Mutating a nanobody against an AraC/XylS-type domain

The target is a helix-turn-helix protein of the AraC/XylS type from Flavobacteriaceae, and the sequence used here may be just one domain of it.

Target sequence: MFGQWKKVKYTCALMKIETKEDASGKIYGRFMKLLDEQFPVHDIYSLPVERRPSEYAKELHIHVNHLNRVVKKHLGKTTTQVISERVLEESKRLLENTPYSIIEISIVLGFSEPSHFSYFFKKRAGSSPVFYREVKNKKDSWI

The binder is a nanobody of 113 residues, with three variable loops called CDR1, CDR2 and CDR3.

Starting sequence: DVQLQASGGGSVQAGGSLRLSCVASQNIANMRAVGWYRQVPGSQRERVALIAGSYIFYAGSVEGRFTISRDNAKNSIYLQMNNLKPEDSAVYYCRASNFRSYWGQGTQVTVSS

Backbone model:
């Protein structure tokens, strides 16, 4: 009885350690692939970017809490922060390099309302999307 | 996997109407986007209408004439097509997408002058 219990417990501990580390790195890599494959946005008819961590977790067949732990372990950031950083980067690229309206940009970047996009952008970039684009266009014309 | 079955196509005179239906084998309420596409032989498939979150898109050529809708209780996506023109003739495909896309088999729409 004790021998079987001890063997089972020891085997489970080893499997947990190895499985956790392999699974963590594998989950992280799969998450980053799901995220990165949505970019760059090629046109206004692209599928809207997924911004909800729970939908990434569903695709990975894990609970969102597990995804959050994995992302925190590898990047020191929340899943939402990682997604938001990539969305902000793409926001700037679209504002600088395309004629798309603020409404069109908000849609392809997965915002439910244009005002939510404008708030998101201003909070992180320091200015409204309209003003950001205006300044960038003005700087280019001064050359 | 999600399976989509499109129906409601047919032949109609210019100025007429058709209603396309697409029934999903599973719940599609949480899909990132649902829509209708069309293809003429020898051309690329083009987007006709899309529902994504609270937004609805229409191709410029169909805006004001076509209406996309969904009924989550029936796992269905619809396309009401009014004031049809010969250039609307195509095979129409429904699509539902999350990180992957699922396509219906297509339904032929033919609009005669």
């Amino acid at each position: 009885m004790f021998g079987q219990w001890k063997k089972v417990k020891y085997t489970c501990a080893l499997m947990k350690i190895e499985t956790k580390e392999d699974a963590s790195g594998k989950i992280y890599g799969r998450f980053m692939k799901l995220l990165d494959e949505q970019f760059p946005v090629h046109d206004i008819y692209s599928l809207p970017v997924e911004r909800r961590p729970s939908e990434y977790a569903k695709e990975l067949h894990i609970h969102v809490n597990h995804l959050n732990r994995v992302v925190k372990k590898h990047l020191g950031k929340t899943t939402t922060q990682v997604i938001s950083e990539r969305v902000l980067e793409e926001s700037k690229r679209l504002l600088e390099n395309t004629p798309y309206s603020i409404i069109e940009i908000s849609i392809v970047l997965g915002f439910s309302e244009p005002s939510h996009f404008s708030y998101f952008f201003k909070k992180r970039a320091g200015s409204s999307p309209v003003f950001y684009r205006e300044v960038k266009n003005k700087k280019d014309s001064w050359i | 996997d999600v399976q989509l079955q499109a129906s409601g196509g047919g032949s109609v005179q210019a100025g007429g109407s058709l209603r396309l239906s697409c029934v999903a084998s599973q719940n599609i309420a949480n899909m990132r986007a649902v829509g209708w596409y069309r293809q003429v032989p020898g051309s690329q498939r083009e987007r006709v209408a899309l529902i994504a979150g609270s937004y609805i898109f229409y191709a410029g050529s169909v805006e004001g004439r076509f209406t996309i809708s969904r009924d989550n209780a029936k796992n269905s996506i619809y396309l009401q097509m009014n004031n049809l023109k010969p250039e609307d003739s195509a095979v129409y495909y429904c699509r539902a997408s999350n990180f992957r896309s699922y396509w219906g088999q297509g339904t032929q729409v033919t609009v005669s002058s």

Numbering runs sequentially along each chain and follows no antibody scheme. The site on the target includes a loop from Ile44 to Arg52, helical residues such as Leu34, Glu55, Tyr56 and Glu59, and a stretch from Ile107 to Pro114. Every structure described here, and every gain, loss or tie in binding, is a computational estimate and has not been measured. Each mutant is made from the baseline, the best design so far, and compared with it.

We begin with S97T, in CDR3, where the binder's Ser97 rests against target Leu47. The S97T mutant is predicted to bind about equally well. Threonine meets the same leucine, so its extra methyl group apparently adds little. The starting design remains the baseline.

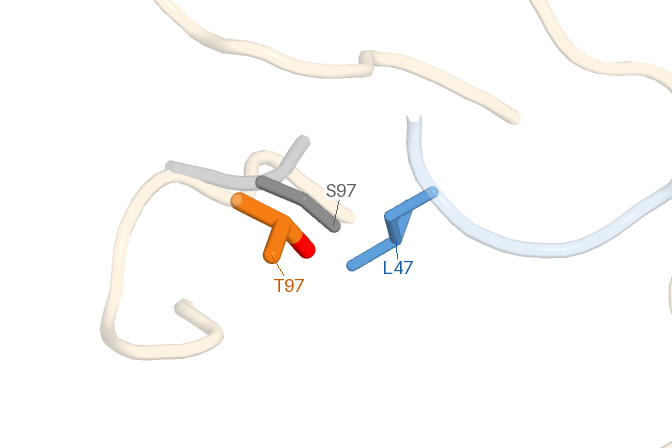
Close-up of S97T, with the old side chain in gray, the new one in orange and target Leu47 in blue. Throughout, dashed lines are the polar contacts of just the one model drawn; only those that persist from model to model count as bonds in the text.

Y55D changes a CDR2 tyrosine that lies against target Ile107, Ser112, Glu113 and Pro114, and hydrogen bonds to Ser106 and the Glu113 backbone. Judged against the baseline, Y55D confers greatly diminished predicted binding and is dropped. The mutant cannot be placed reliably on the target. A likely reason is that aspartate removes a broad ring and brings a negative charge to a partly nonpolar patch near Glu113.

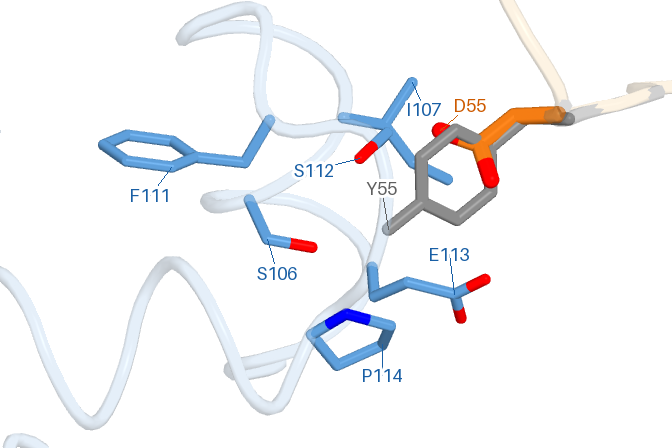
Y55D laid onto the earlier design's pose, with target Ser106, Ile107, Glu113 and Pro114.

Next door, S54G removes the side chain of binder Ser54, which hydrogen bonds to the backbone of target Ser112. Under S54G, the interface is expected to become neither stronger nor weaker. Glycine makes no lasting contact, which suggests that the hydrogen bond is worth little. The baseline keeps its serine.

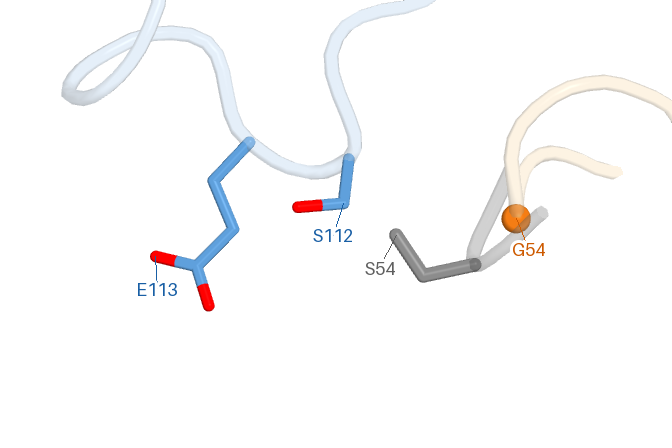
S54G beside target Ser112 and Glu113.

F99T replaces a CDR3 phenylalanine that sits among target Leu34, Glu50, Tyr56 and Glu59. The mutation seems to diminish predicted affinity sharply, and Phe99 stays. No dependable bound arrangement emerges. Threonine is probably too small to span the leucine, the tyrosine and the carbon stems of the glutamates as the ring does.

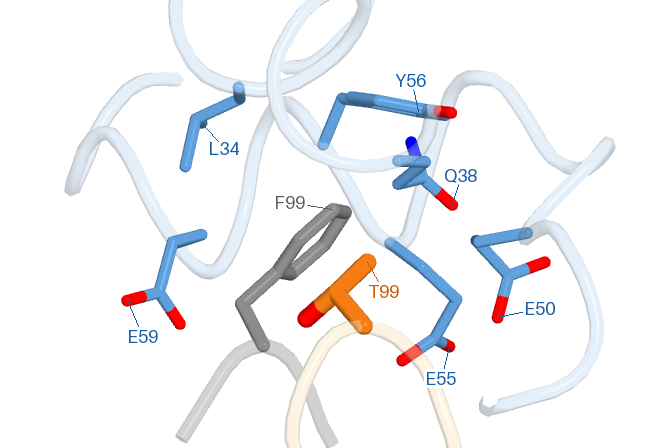
F99T among target Leu34, Glu50, Tyr56 and Glu59.

S54K+Y55F+S101L alters the binder serine that bonds to target Ser112, the tyrosine that covers the target's Ile107 patch, and a CDR3 serine with no stable partner. For this mutant, modelled binding persists essentially unchanged, and none of the mutations is kept. Binder Lys54 forms a salt bridge with target Glu113 and a backbone hydrogen bond with Ser112. Phe55 gives up the tyrosine's hydrogen bonds but covers the same patch and reaches target Ile103, while Leu101 meets target Leu47. New contacts need not add up to a gain, perhaps because losses offset them.

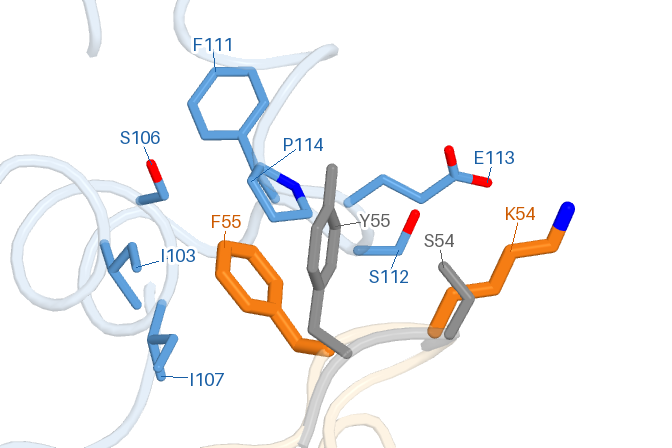
Y55F and S54K, with the old binder laid onto the new pose, near target Ile103, Ile107, Ser112 and Glu113.

N98G removes a CDR3 side chain at a position that only grazes target Leu47. The N98G mutant is predicted to bind better, and it becomes the baseline. Gly98 is just as marginal a contact, but elsewhere binder Asn30 gains a hydrogen bond to target Arg52, and binder Arg100 settles against target Glu59. Glycine allows backbone angles that other residues disfavor, so it may let the loop seat itself more comfortably.

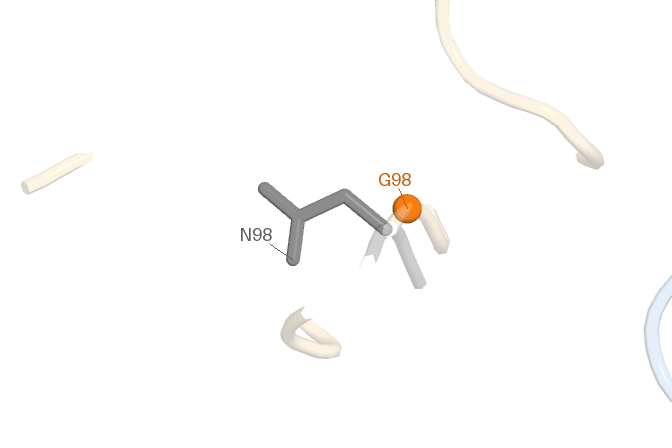
N98G, with no target residue near enough to be drawn.

Y55F now removes only the hydroxyl of binder Tyr55, which in this baseline leans on target Ile107. By comparison with the baseline, Y55F confers no real change in computed binding. Phenylalanine keeps the Ile107 contact, although binder Arg100 loses its close fit against target Glu59. The hydroxyl appears dispensable in this setting, but the baseline retains tyrosine.

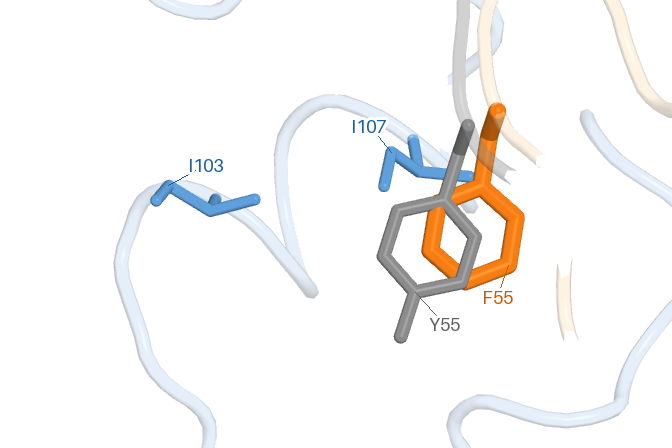
Y55F beside target Ile103 and Ile107.

R100Y replaces the CDR3 arginine that lies along target Glu59 and forms a salt bridge with it. Under R100Y, the interface is expected to become weaker, so Arg100 stays. The tyrosine only brushes target Leu34 and Glu59. Binder Ala33 picks up target Pro48, but Asn30 loses a hydrogen bond to target Arg52. The missing charge pair is the simplest explanation.

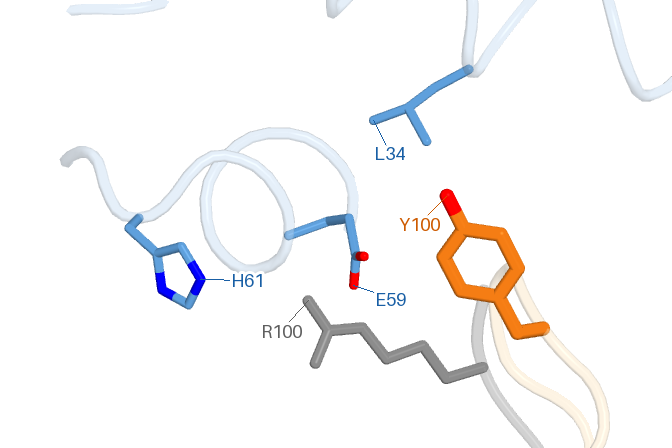
R100Y near target Leu34, Glu59 and His61.

N30D+Y55F+S97F touches all three binder loops. Beforehand, Asn30 in CDR1 lies against target Arg52 and hydrogen bonds to it, Tyr55 contacts target Ile107, and Ser97 contacts target Leu47. The combination seems to lower predicted affinity greatly and is discarded. Asp30 keeps a backbone hydrogen bond to target Arg52 and pairs with Lys58, but it also sits near the negative Glu55. Phe55 spreads over the target's Ile107 patch, Phe97 still meets Leu47, and binder Arg100 fits less closely on target Glu59. Charge repulsion or crowding in CDR3 could be responsible, and this mutant cannot separate them.

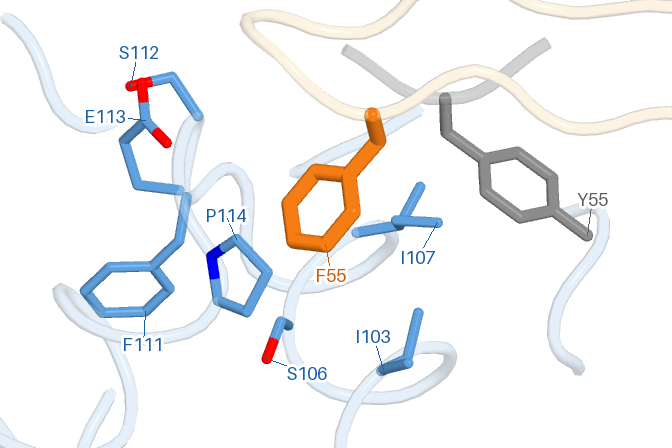
The Y55F mutation of this combination, with target Ile103, Ile107, Ser112, Glu113 and Pro114.

A52L enlarges a CDR2 alanine that touches target Pro48. For the A52L mutant, predicted binding improves, and the baseline now carries N98G+A52L. Leucine reaches target Tyr45 as well as Pro48. Binder Arg32 gains contact with Pro48 and a salt bridge to target Glu50, while Ser97 lets go of target Leu47. The larger nonpolar side chain probably fills space against the target loop that alanine leaves open.

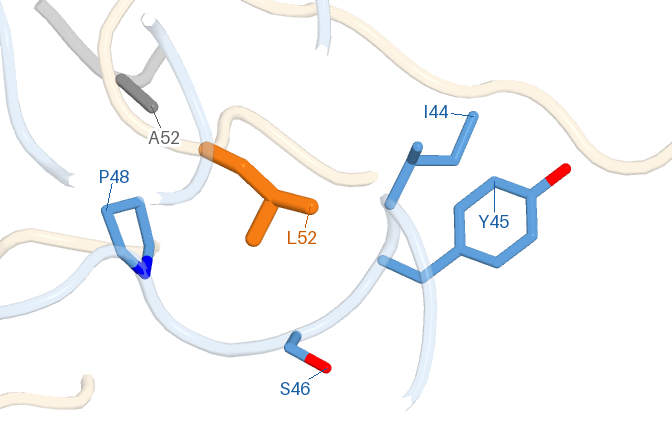
A52L against target Ile44, Tyr45, Ser46 and Pro48.

F57Y+F99M+R100F changes binder Phe57, which rests on target Tyr45, along with Phe99 in its niche by target Leu34 and Tyr56, and Arg100, the partner of target Glu59. This mutant is predicted to bind far worse and is set aside. Its position on the target is too uncertain to assign contacts. Earlier losses at positions 99 and 100 make those mutations plausible causes, and the effect of F57Y remains unknown.

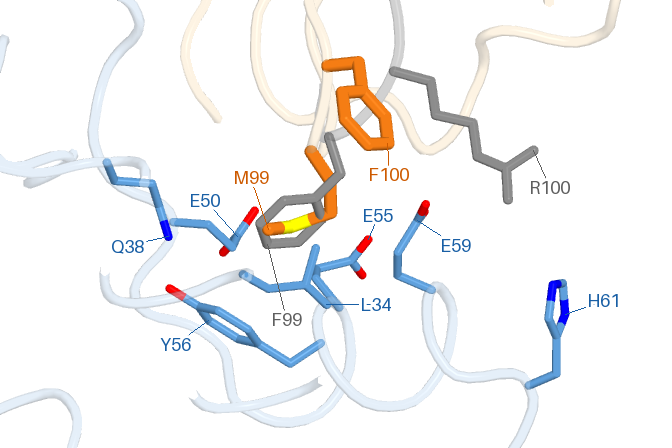
F99M and R100F, with target Leu34, Glu50, Tyr56 and Glu59.

Y55F returns on the Leu52 baseline, where binder Tyr55 touches target Tyr45 and Ile107. Judged against this baseline, it confers much poorer predicted binding and is not kept. Phe55 contacts target Ile107 and Ser112 but not Tyr45. Binder Leu52 and Phe57 lose Tyr45 too, and Asn30 loses its backbone hydrogen bond to target Arg52, although Ser97 regains target Leu47. The hydroxyl may support the arrangement around Tyr45 in this particular design. A mutation that is neutral in one background need not be neutral in another.

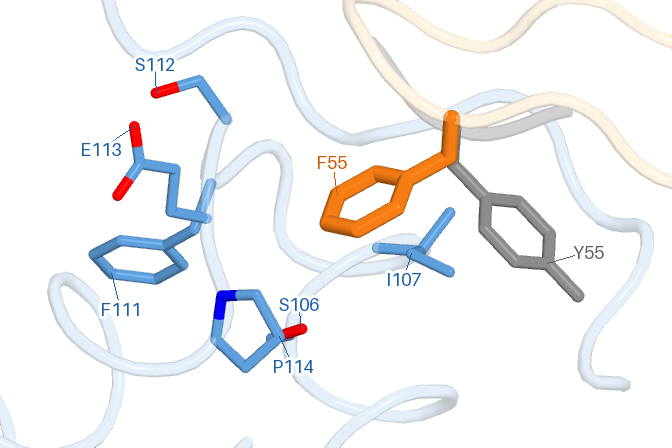
Y55F, with the old binder laid onto the new pose, near target Ile107, Ser112 and Pro114.

G98S puts a small polar side chain on binder Gly98, which hardly reaches target Leu47. Under G98S, the modelled interface becomes much weaker, so glycine stays. Serine also only skims Leu47, but the whole binder shifts. Its Ser97 gains contact with that leucine, while Asn30 loses the backbone bond to target Arg52, Arg32 leaves target Pro48, and Leu52 leaves target Tyr45. Position 98 seems to act indirectly, through how the nanobody sits.

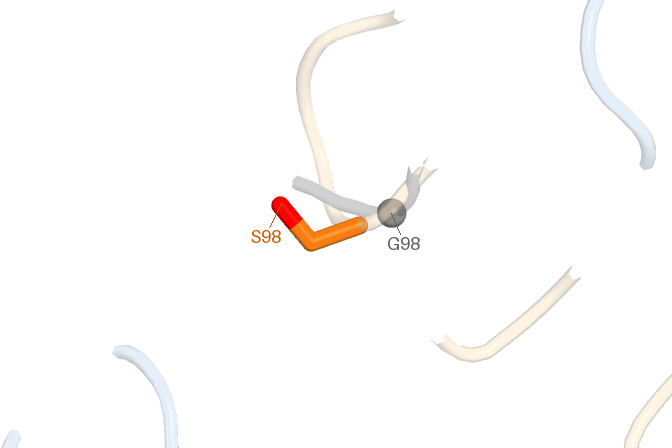
G98S, with no target residue within drawing distance.

S54N lengthens binder Ser54, which now lies just at the edge of target Ile107 and Ser112. It seems to leave predicted affinity intact, and the baseline is unchanged. Asparagine hydrogen bonds to the Ser112 backbone, but as with S54G, having or lacking this bond appears to matter little.

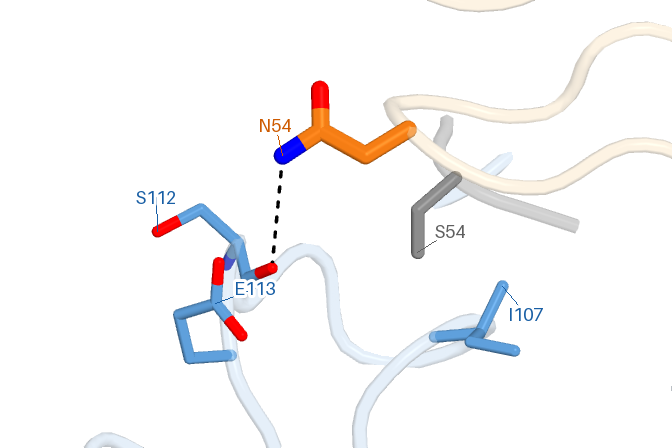
S54N beside target Ile107, Ser112 and Glu113.

Y55E exchanges the binder ring that touches target Tyr45 and Ile107 for glutamate. For the Y55E mutant, computed binding deteriorates severely, and the mutation is rejected. No trustworthy placement is found. Together with Y55D, this suggests that an acid of either length is a poor substitute for a ring on this surface.

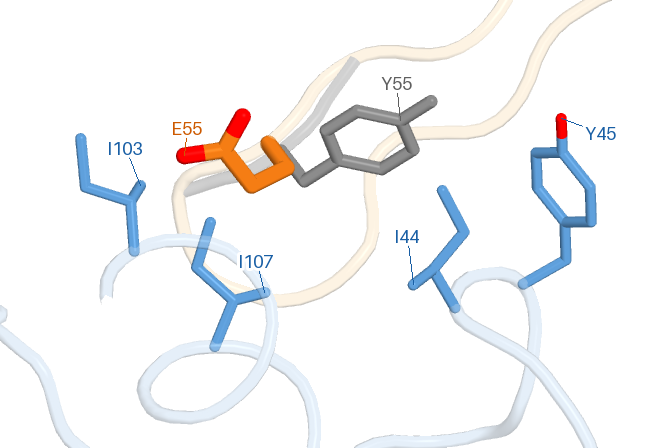
Y55E laid onto the earlier design's pose, with target Ile44, Tyr45, Ile103 and Ile107.

G53L+Y55F+S101D alters a CDR2 glycine that scarcely meets target Pro48, the tyrosine on target Tyr45 and Ile107, and the CDR3 serine that has no regular partner. This mutant is predicted to bind better, and all three mutations enter the baseline. Leu53 lies against target Pro48, Gly110 and Phe111, and Phe55 against target Ile107, Ser112 and Pro114, while Asp101 makes no lasting contact. Binder Arg32 gains target Val49 and loses a hydrogen bond to Gln38. Since Y55F alone fares badly on the same background, one or both companions evidently compensate. Leu53 is the likelier candidate because it bridges two target loops, but no mutant isolates it.

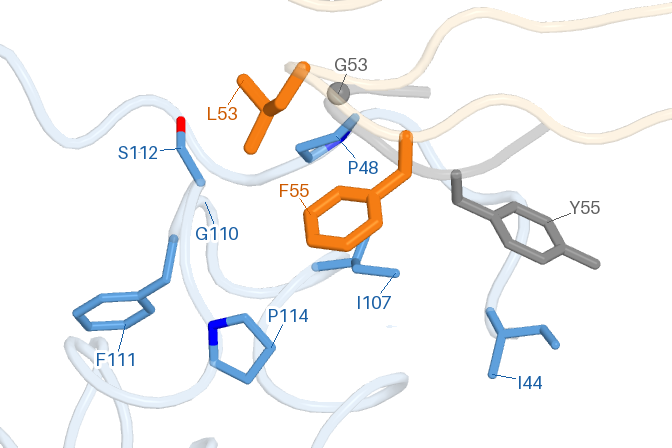
Y55F and G53L among target Pro48, Ile107, Gly110, Phe111, Ser112 and Pro114.

G98A adds a methyl group to binder Gly98, still on the fringe of target Leu47. Set against the baseline, G98A confers no appreciable change in predicted binding, and glycine is retained. Alanine makes the same faint contact, and binder Asn30 loses a hydrogen bond to target Arg52. Glycine's flexibility therefore seems inessential here. The polar groups of asparagine and serine may be what disturbs the loop, though the differing backgrounds leave that uncertain.

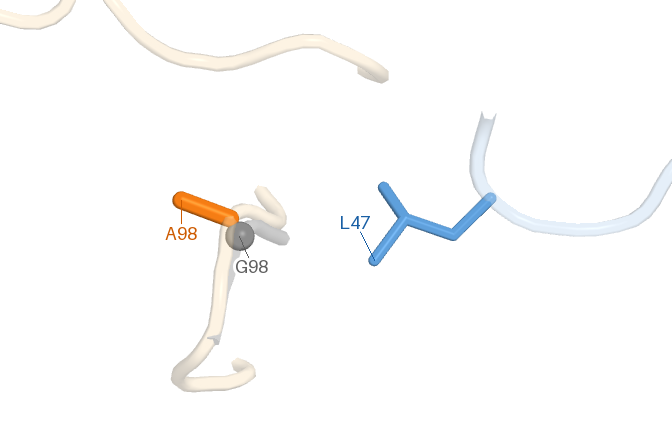
G98A beside target Leu47.

The best design overall carries A52L+G53L+Y55F+N98G+S101D. It is predicted to bind far better than the starting nanobody, and its interface is modelled with confidence.

Final sequence: DVQLQASGGGSVQAGGSLRLSCVASQNIANMRAVGWYRQVPGSQRERVALILLSFIFYAGSVEGRFTISRDNAKNSIYLQMNNLKPEDSAVYYCRASGFRDYWGQGTQVTVSS

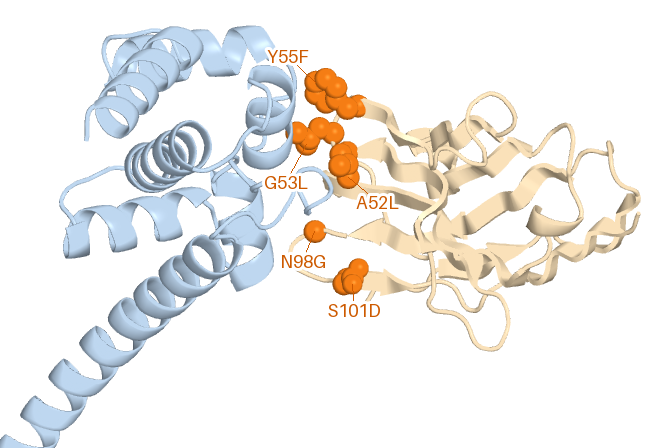
The whole final complex, with the target in pale blue, the binder in pale orange and the side chains that differ from the start as orange spheres.

The predictions favor a binder with a broad nonpolar face on CDR2. Leucine at position 52 covers target Tyr45 and Pro48, Phe57 also rests on Tyr45, and leucine at 53, supported only as part of a combination, reaches across to target Phe111. Binder position 55 wants an aromatic ring against target Ile107, with the choice of tyrosine or phenylalanine depending on the rest of the design. In CDR3, the predictions favor phenylalanine at 99 against target Leu34 and Tyr56, arginine at 100 opposite target Glu59, and glycine or alanine at 98. CDR1 supplies Asn30 for target Arg52 and Glu55, and Arg32 for target Glu50, though neither is tested alone.

Binder position 54 appears tolerant, and extra polar contacts there bring no predicted gain. What the predictions advise against is an acid at 55, losing the ring at 99 or the positive charge at 100, and serine or asparagine at 98.